Antibody replacements against a DjlA N-terminal domain protein

The target was a co-chaperone DjlA N-terminal domain-containing protein from Cytophagales, possibly just one domain of it. The antibody Fv was modelled against a mostly helical site that mixes aromatic and charged side chains.

Target sequence: MVIHNTFADFVMFLYIHMAHADGEYHASEEEAILNKVPKLYPNEGDPKSKLKSAMAEYKKVKPADLKNLIHDTFLHFDHIKFSQKYKVYTDMFDIVHADGKVHEAEERALKELKEIIEMGSEAGKH

Starting Fv: VH: QITLKESGPTLVKPTQTLTLTCTFSGFSFTKPEIGMSWIRQPPGKALEWLALIWADDSKFNNPSLKSRLTVTKDTSKNQVVLTMTNMDPVDTATYYCARIDLSTMRSYWGQGTLVTVSS VL: DIQMTQSPSSLSTSVGDRVTITCRASQGVHGYLAWYQQKPGKAPKLLIYEATKLQSGVASRFSGSGSGTDFTFTISSLQPEDVATYFCQQFKTSHHTFGQGTKLEIK

Folding the sequences together gives this model.
């Protein structure tokens, strides 16, 4: 259940997922995502077009499959260092808090993401 | 009980390379959320973050010091090492090592070591 | 890098007074913020972690508040032993930058 060819594509997918956590997609969240695209895709000349195509791919995934897809995809990219995963988490945090308001569903999604990126730390607690 | 202790020379001449060692105990430097950092403080001045190394060997340096800084670790000796090239009198400071745990959000500090740079 | 701007740079006030020190981040750091007390010749001592949580063994007159980019450290009733320099630090990025510090004195 891994559909992303690159880690950058997966991170873009996560940006979109966090912006949709409660079914609402705000202009402030869209702008926060667009501000991160140049670092994520250094050679991308059209960030808005990139976001539009990534959004179309996100909407093809059934909501029931999202948690397992995210989990499996992090396991697939097992060469990614903790500092990179942590950067992804803090970028999601920025997107979710873009307008200063955070819904309970977004808080739960952030908590789930943090748990996924820290799985090695939780497993290493034995 | 977590402990950290900085060691190295207390006097360095301008242009020389400083090497400082942080020896730690009370934890294993294996968990991904644990970082070890170097901080300095010139006498009477603010704390300045210098470098960070994660357990997975990812490294980050203060960009204002460019390539002067190298941070490495030796897990078999429970040590983290800072190397700083081309020392100058303005680099006179107390140097600290510190441990940050991003799961608990707590930090632990060594007592620091004063390094004086003079001709 | 995230710049941390701390104010005031120094403060002189009386025993029993309420003390307020602020930190502003150039980007949102949220709960990835700590407050330290440093006495002369000593390493910084952690007082507040995760922006608002009191470290074990620290007096209850110390508190932290704020979120996003704006943070406040408070001493509810200043005591003579609180003479020190106070710093904030962010951990949101892997460049763990500090505020410039606030030197607190008693008059």

All structures here were computed, and every gain, loss or unchanged result is likewise an estimate rather than a measurement. Antibody residues are marked HC (heavy chain) or LC (light chain) and numbered sequentially along each chain. Each design was compared with the parent sequence, meaning the best one up to that point.

The first design made the replacement HC P32V in CDR-H1, where proline rested against target F82 and S121. It was predicted to be harmless but no improvement, so proline stayed. Valine kept the F82 contact and lost S121, while HC S58 gained a hydrogen bond to target S83, perhaps offsetting the loss.

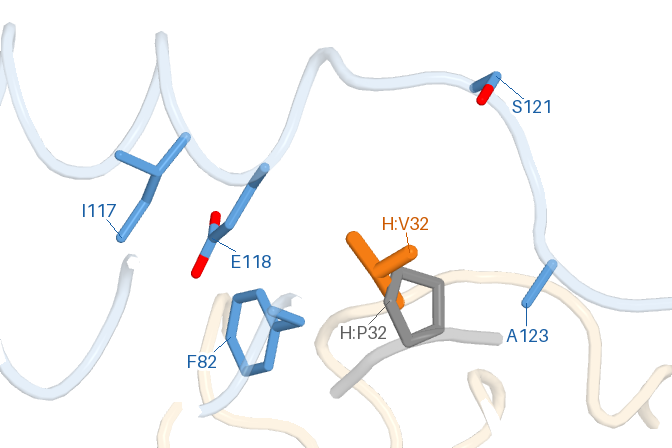
HC P32V near target F82 and S121, with the old side chain gray, the new one orange and target residues blue. Each close-up shows one of several predicted models, with close polar atoms joined by dashes; the text counts only contacts that most of the models share.

Next, HC F60Y in CDR-H2 was paired with LC K92A in CDR-L3. The phenylalanine touched target S83, and the lysine lay against target T90 and formed a salt bridge with D94. The pair came out far behind in the prediction, with no reliable binding geometry. Alanine cannot make that salt bridge, a plausible cause, although neither replacement was tested alone.

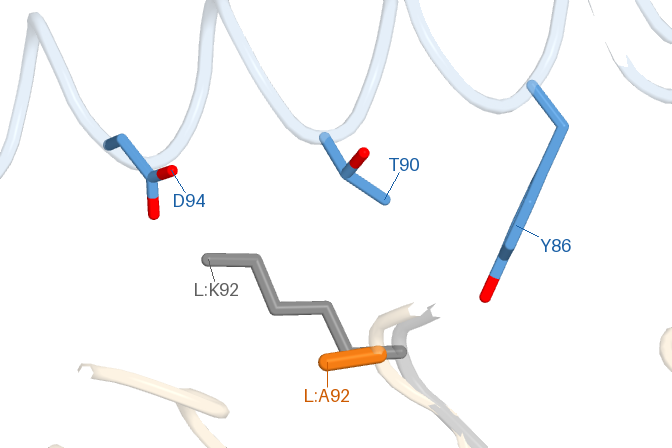
LC K92A overlaid on the parent pose, with target Y86, T90 and D94.

HC K31E reversed the charge of a CDR-H1 residue that had no consistent target contact. Predicted affinity was much lower, and the antibody could not be placed with confidence. The contacts do not explain this, though longer-range electrostatics might.

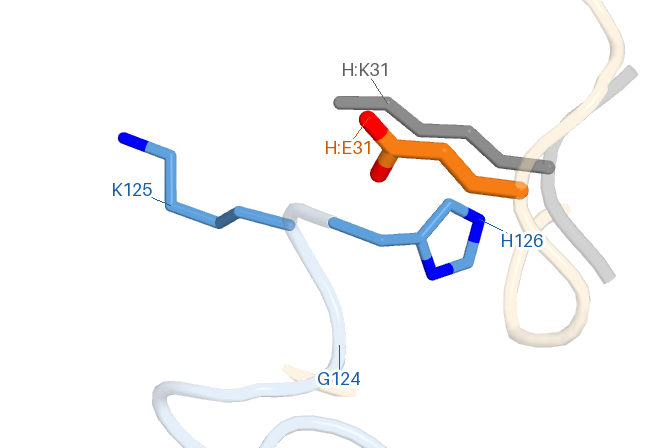
HC K31E near target G124, K125 and H126.

Another design combined HC D56Y in CDR-H2 with LC F91V in CDR-L3. The aspartate sat against target K81, hydrogen bonded to it through its own backbone, and also bonded to the backbone of target F82. LC F91 made a backbone hydrogen bond to target Y86. Together they were predicted to destabilize the complex severely, and the pose was uncertain. A bulky tyrosine may have disrupted the aspartate's close polar contacts, but valine could also have contributed.

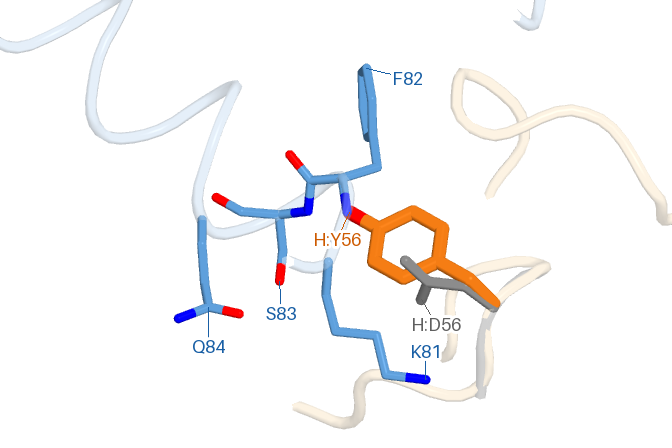
HC D56Y overlaid on the parent pose, with target K81, F82 and S83.

LC G28Y, at a CDR-L1 glycine that only grazed target D94, came with LC K92S, at the lysine paired with that same aspartate. This design was far inferior by the score and gave no dependable pose. Serine is short and uncharged, so a lost salt bridge may be responsible, as may crowding from a ring in place of glycine.

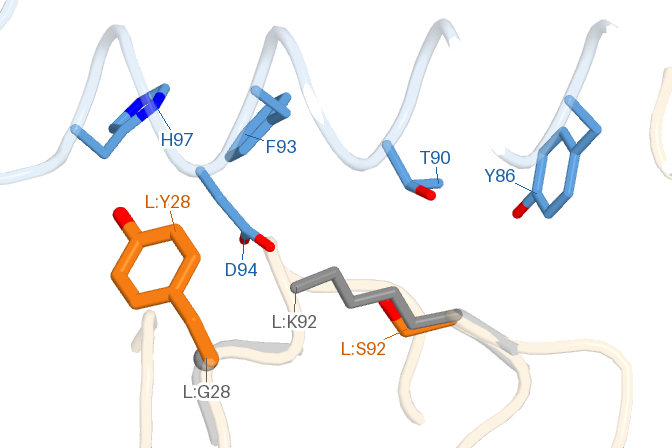
LC G28Y and K92S overlaid on the parent pose, with target T90, D94 and H97.

HC W54A in CDR-H2 and HC L102I in CDR-H3 changed two residues that leaned on target F82, with the leucine also reaching Y86. Predicted affinity was lower, and the binding arrangement was unresolved. Removing the indole or moving the leucine's branch point could have loosened the fit around F82.

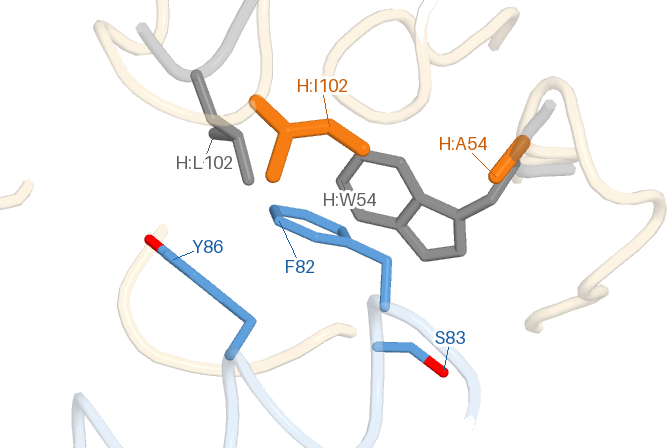
HC W54A and L102I overlaid on the parent pose, with target F82, S83 and Y86.

LC K92H changed only the lysine that met target T90 and D94. It was predicted to be very harmful, and no trustworthy pose emerged. Histidine is shorter and mostly neutral at physiological pH, so it was probably a poor partner for the aspartate.

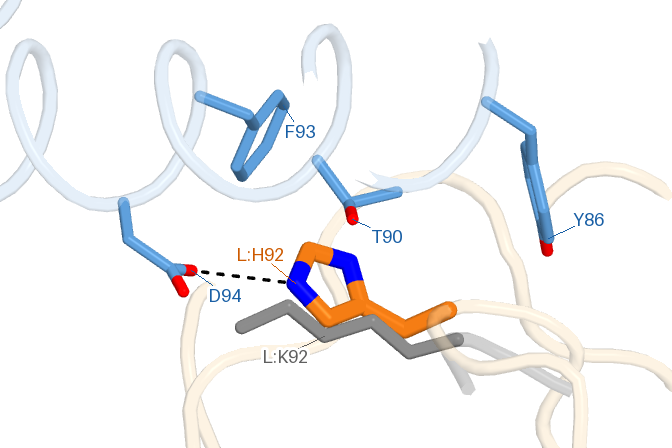
LC K92H beside target T90, F93 and D94.

LC K92Y put a phenol ring in place of the same salt-bridging lysine. It came out behind in the prediction, without a clear placement on the target. Tyrosine can donate a hydrogen bond but has no positive charge, which again suggested that the charge mattered.

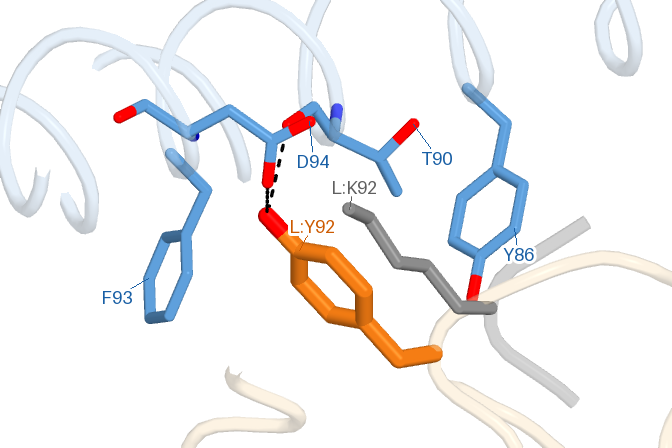
LC K92Y beside target Y86, T90 and D94.

HC W54K and HC L102F revisited the tryptophan on target F82 and the leucine on F82 and Y86. The combination was predicted to destabilize the complex greatly, and its contacts could not be assigned reliably. A charge beside F82 or an oversized ring in CDR-H3 could each have been costly.

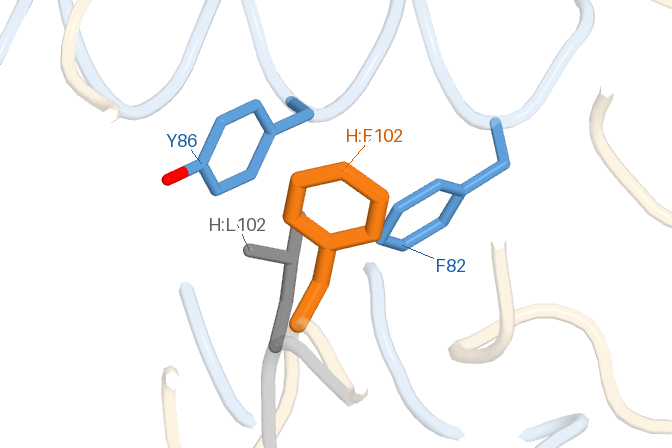
HC L102F overlaid on the parent pose, with target F82 and Y86.

With the starting Fv still the parent sequence, HC E33T in CDR-H1 was combined with HC W54Y. Both old residues contacted target F82. This design came out ahead in the prediction, and both replacements were carried forward. Each kept the F82 contact, while threonine added target E118 and tyrosine added target S83. Removing a glutamate near E118 may have eased repulsion, and the smaller ring may have fitted better, but this comparison could not separate them.

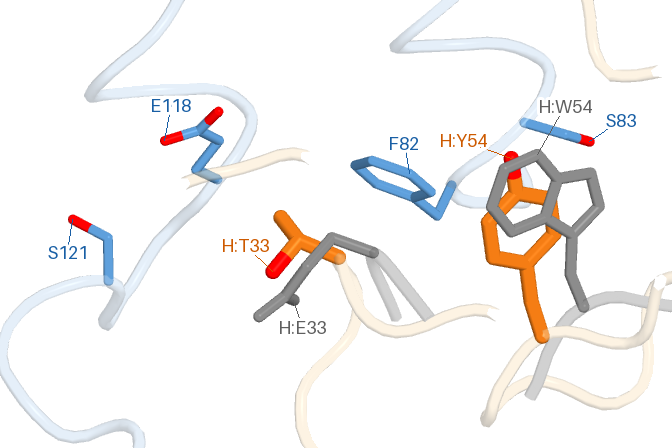
HC E33T and W54Y with target F82, S83 and E118.

On that background, HC D56W replaced the aspartate bonded to target K81 and F82, and HC S58Q replaced a CDR-H2 serine that brushed K81 and S83. Predicted affinity fell sharply, and the model settled on no convincing pose. Both new side chains are larger, so this loop may have little spare room, or may depend on the aspartate's hydrogen bonding.

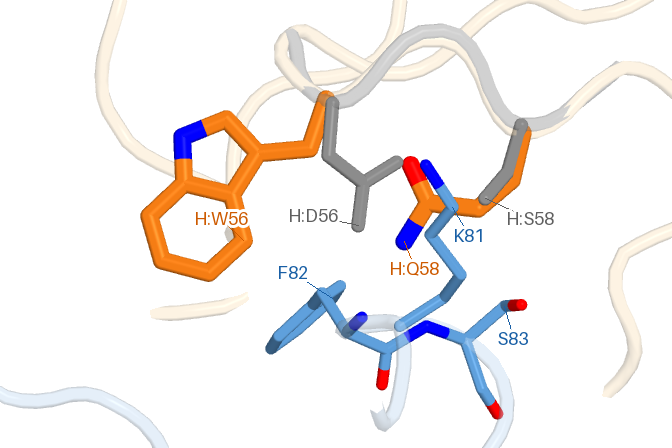
HC D56W and S58Q overlaid on the parent pose, with target K81, F82 and S83.

LC K92Y was then tried in the updated parent sequence, where lysine still engaged target T90 and D94. The result was far inferior by the score, with an uncertain geometry. The HC replacements apparently had not made the salt bridge dispensable.

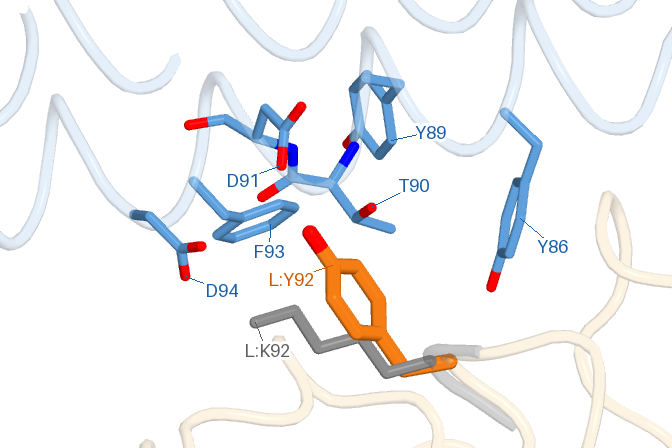
LC K92Y overlaid on the parent pose, with target T90, F93 and D94.

HC D101Q removed a negative charge from a CDR-H3 position with no persistent target contact. It was predicted to be neutral and was not kept. Glutamine also made no lasting contact, which probably explains the lack of effect.

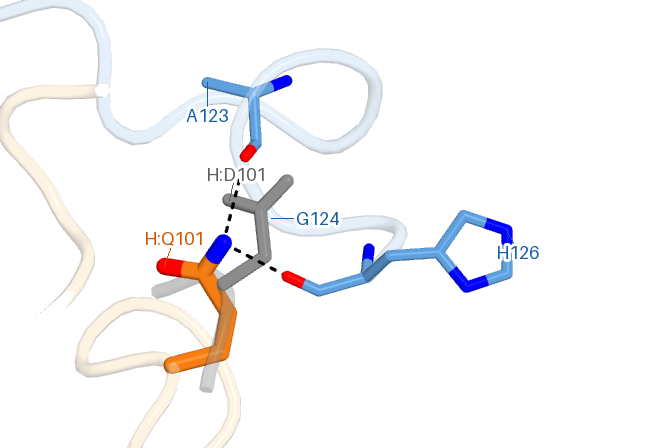
HC D101Q near target A123, G124 and H126.

LC Y32F removed the hydroxyl from a CDR-L1 tyrosine that rested on target Y86. It was predicted to stabilize the complex greatly and joined the parent sequence. Phenylalanine touched target Y86, Y89, T90 and F93. Elsewhere, LC H30 gained a hydrogen bond to target D94, and HC S103 a backbone hydrogen bond to target K114. Burying an unpaired hydroxyl is costly, so the plain ring probably settled further into this aromatic patch and drew neighboring loops closer.

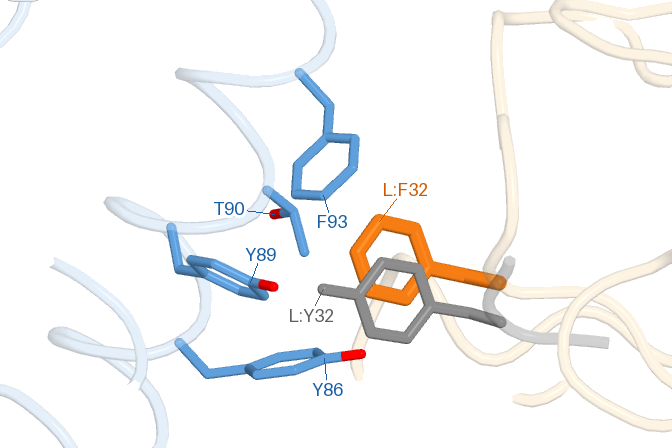
LC Y32F among target Y86, Y89, T90 and F93.

HC Y54W restored tryptophan where tyrosine touched target F82 and S83, alongside LC K92Y at the lysine on target T90 and D94. The design came out far behind in the prediction. Tryptophan kept only F82. The new LC tyrosine contacted target T90 and F93 and hydrogen bonded to D94 and the T90 backbone, while LC H30 lost its bond to D94. Those neutral contacts seemingly could not replace the salt bridge, though the HC reversion may share the blame.

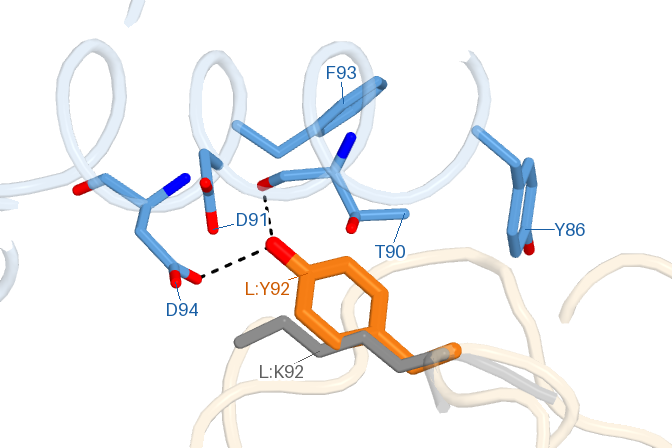
LC K92Y with target T90, F93 and D94.

LC F91L changed the residue whose backbone bonded to target Y86. Predicted affinity was about the same, so phenylalanine stayed. The bond survived, as a main-chain interaction often can, and HC M105 gained a contact with Y86 without a clear benefit.

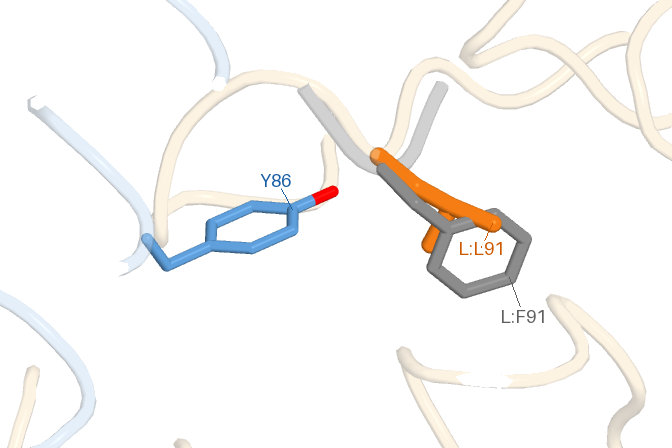
LC F91L beside target Y86.

The best design overall carried HC E33T, HC W54Y and LC Y32F. It was far superior to the start by the score, and its interface was predicted with confidence.

Final Fv: VH: QITLKESGPTLVKPTQTLTLTCTFSGFSFTKPTIGMSWIRQPPGKALEWLALIYADDSKFNNPSLKSRLTVTKDTSKNQVVLTMTNMDPVDTATYYCARIDLSTMRSYWGQGTLVTVSS VL: DIQMTQSPSSLSTSVGDRVTITCRASQGVHGFLAWYQQKPGKAPKLLIYEATKLQSGVASRFSGSGSGTDFTFTISSLQPEDVATYFCQQFKTSHHTFGQGTKLEIK

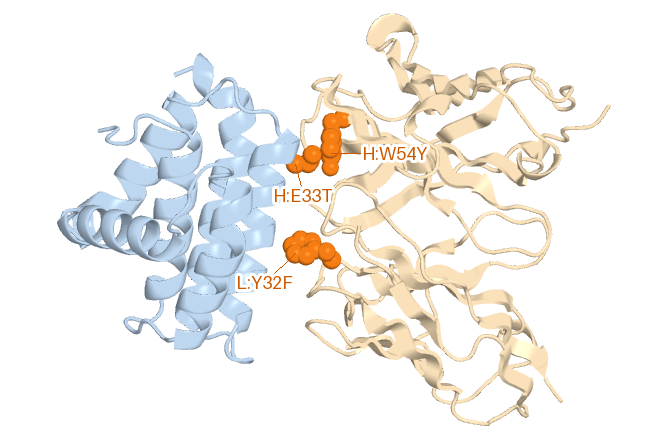
The final complex, with the target pale blue, the antibody pale orange and side chains differing from the start as orange spheres.

For this target, the predictions favored nonpolar packing on two aromatic patches, flanked by specific polar contacts. Target Y86, Y89 and F93 preferred phenylalanine to tyrosine at LC 32. Target F82 was best served by threonine at HC 33 together with tyrosine at HC 54, with leucine retained at HC 102. Target D94 favored lysine at LC 92, and target K81 and the F82 backbone appeared to suit the compact aspartate at HC 56.

The predictions argued most consistently against neutral residues at LC 92, and also against glutamate at HC 31. Bulky rings at HC 56 and nonaromatic residues at HC 54 looked unfavorable too, though they appeared only in paired replacements. HC P32V, HC D101Q and LC F91L were tolerated without a predicted gain.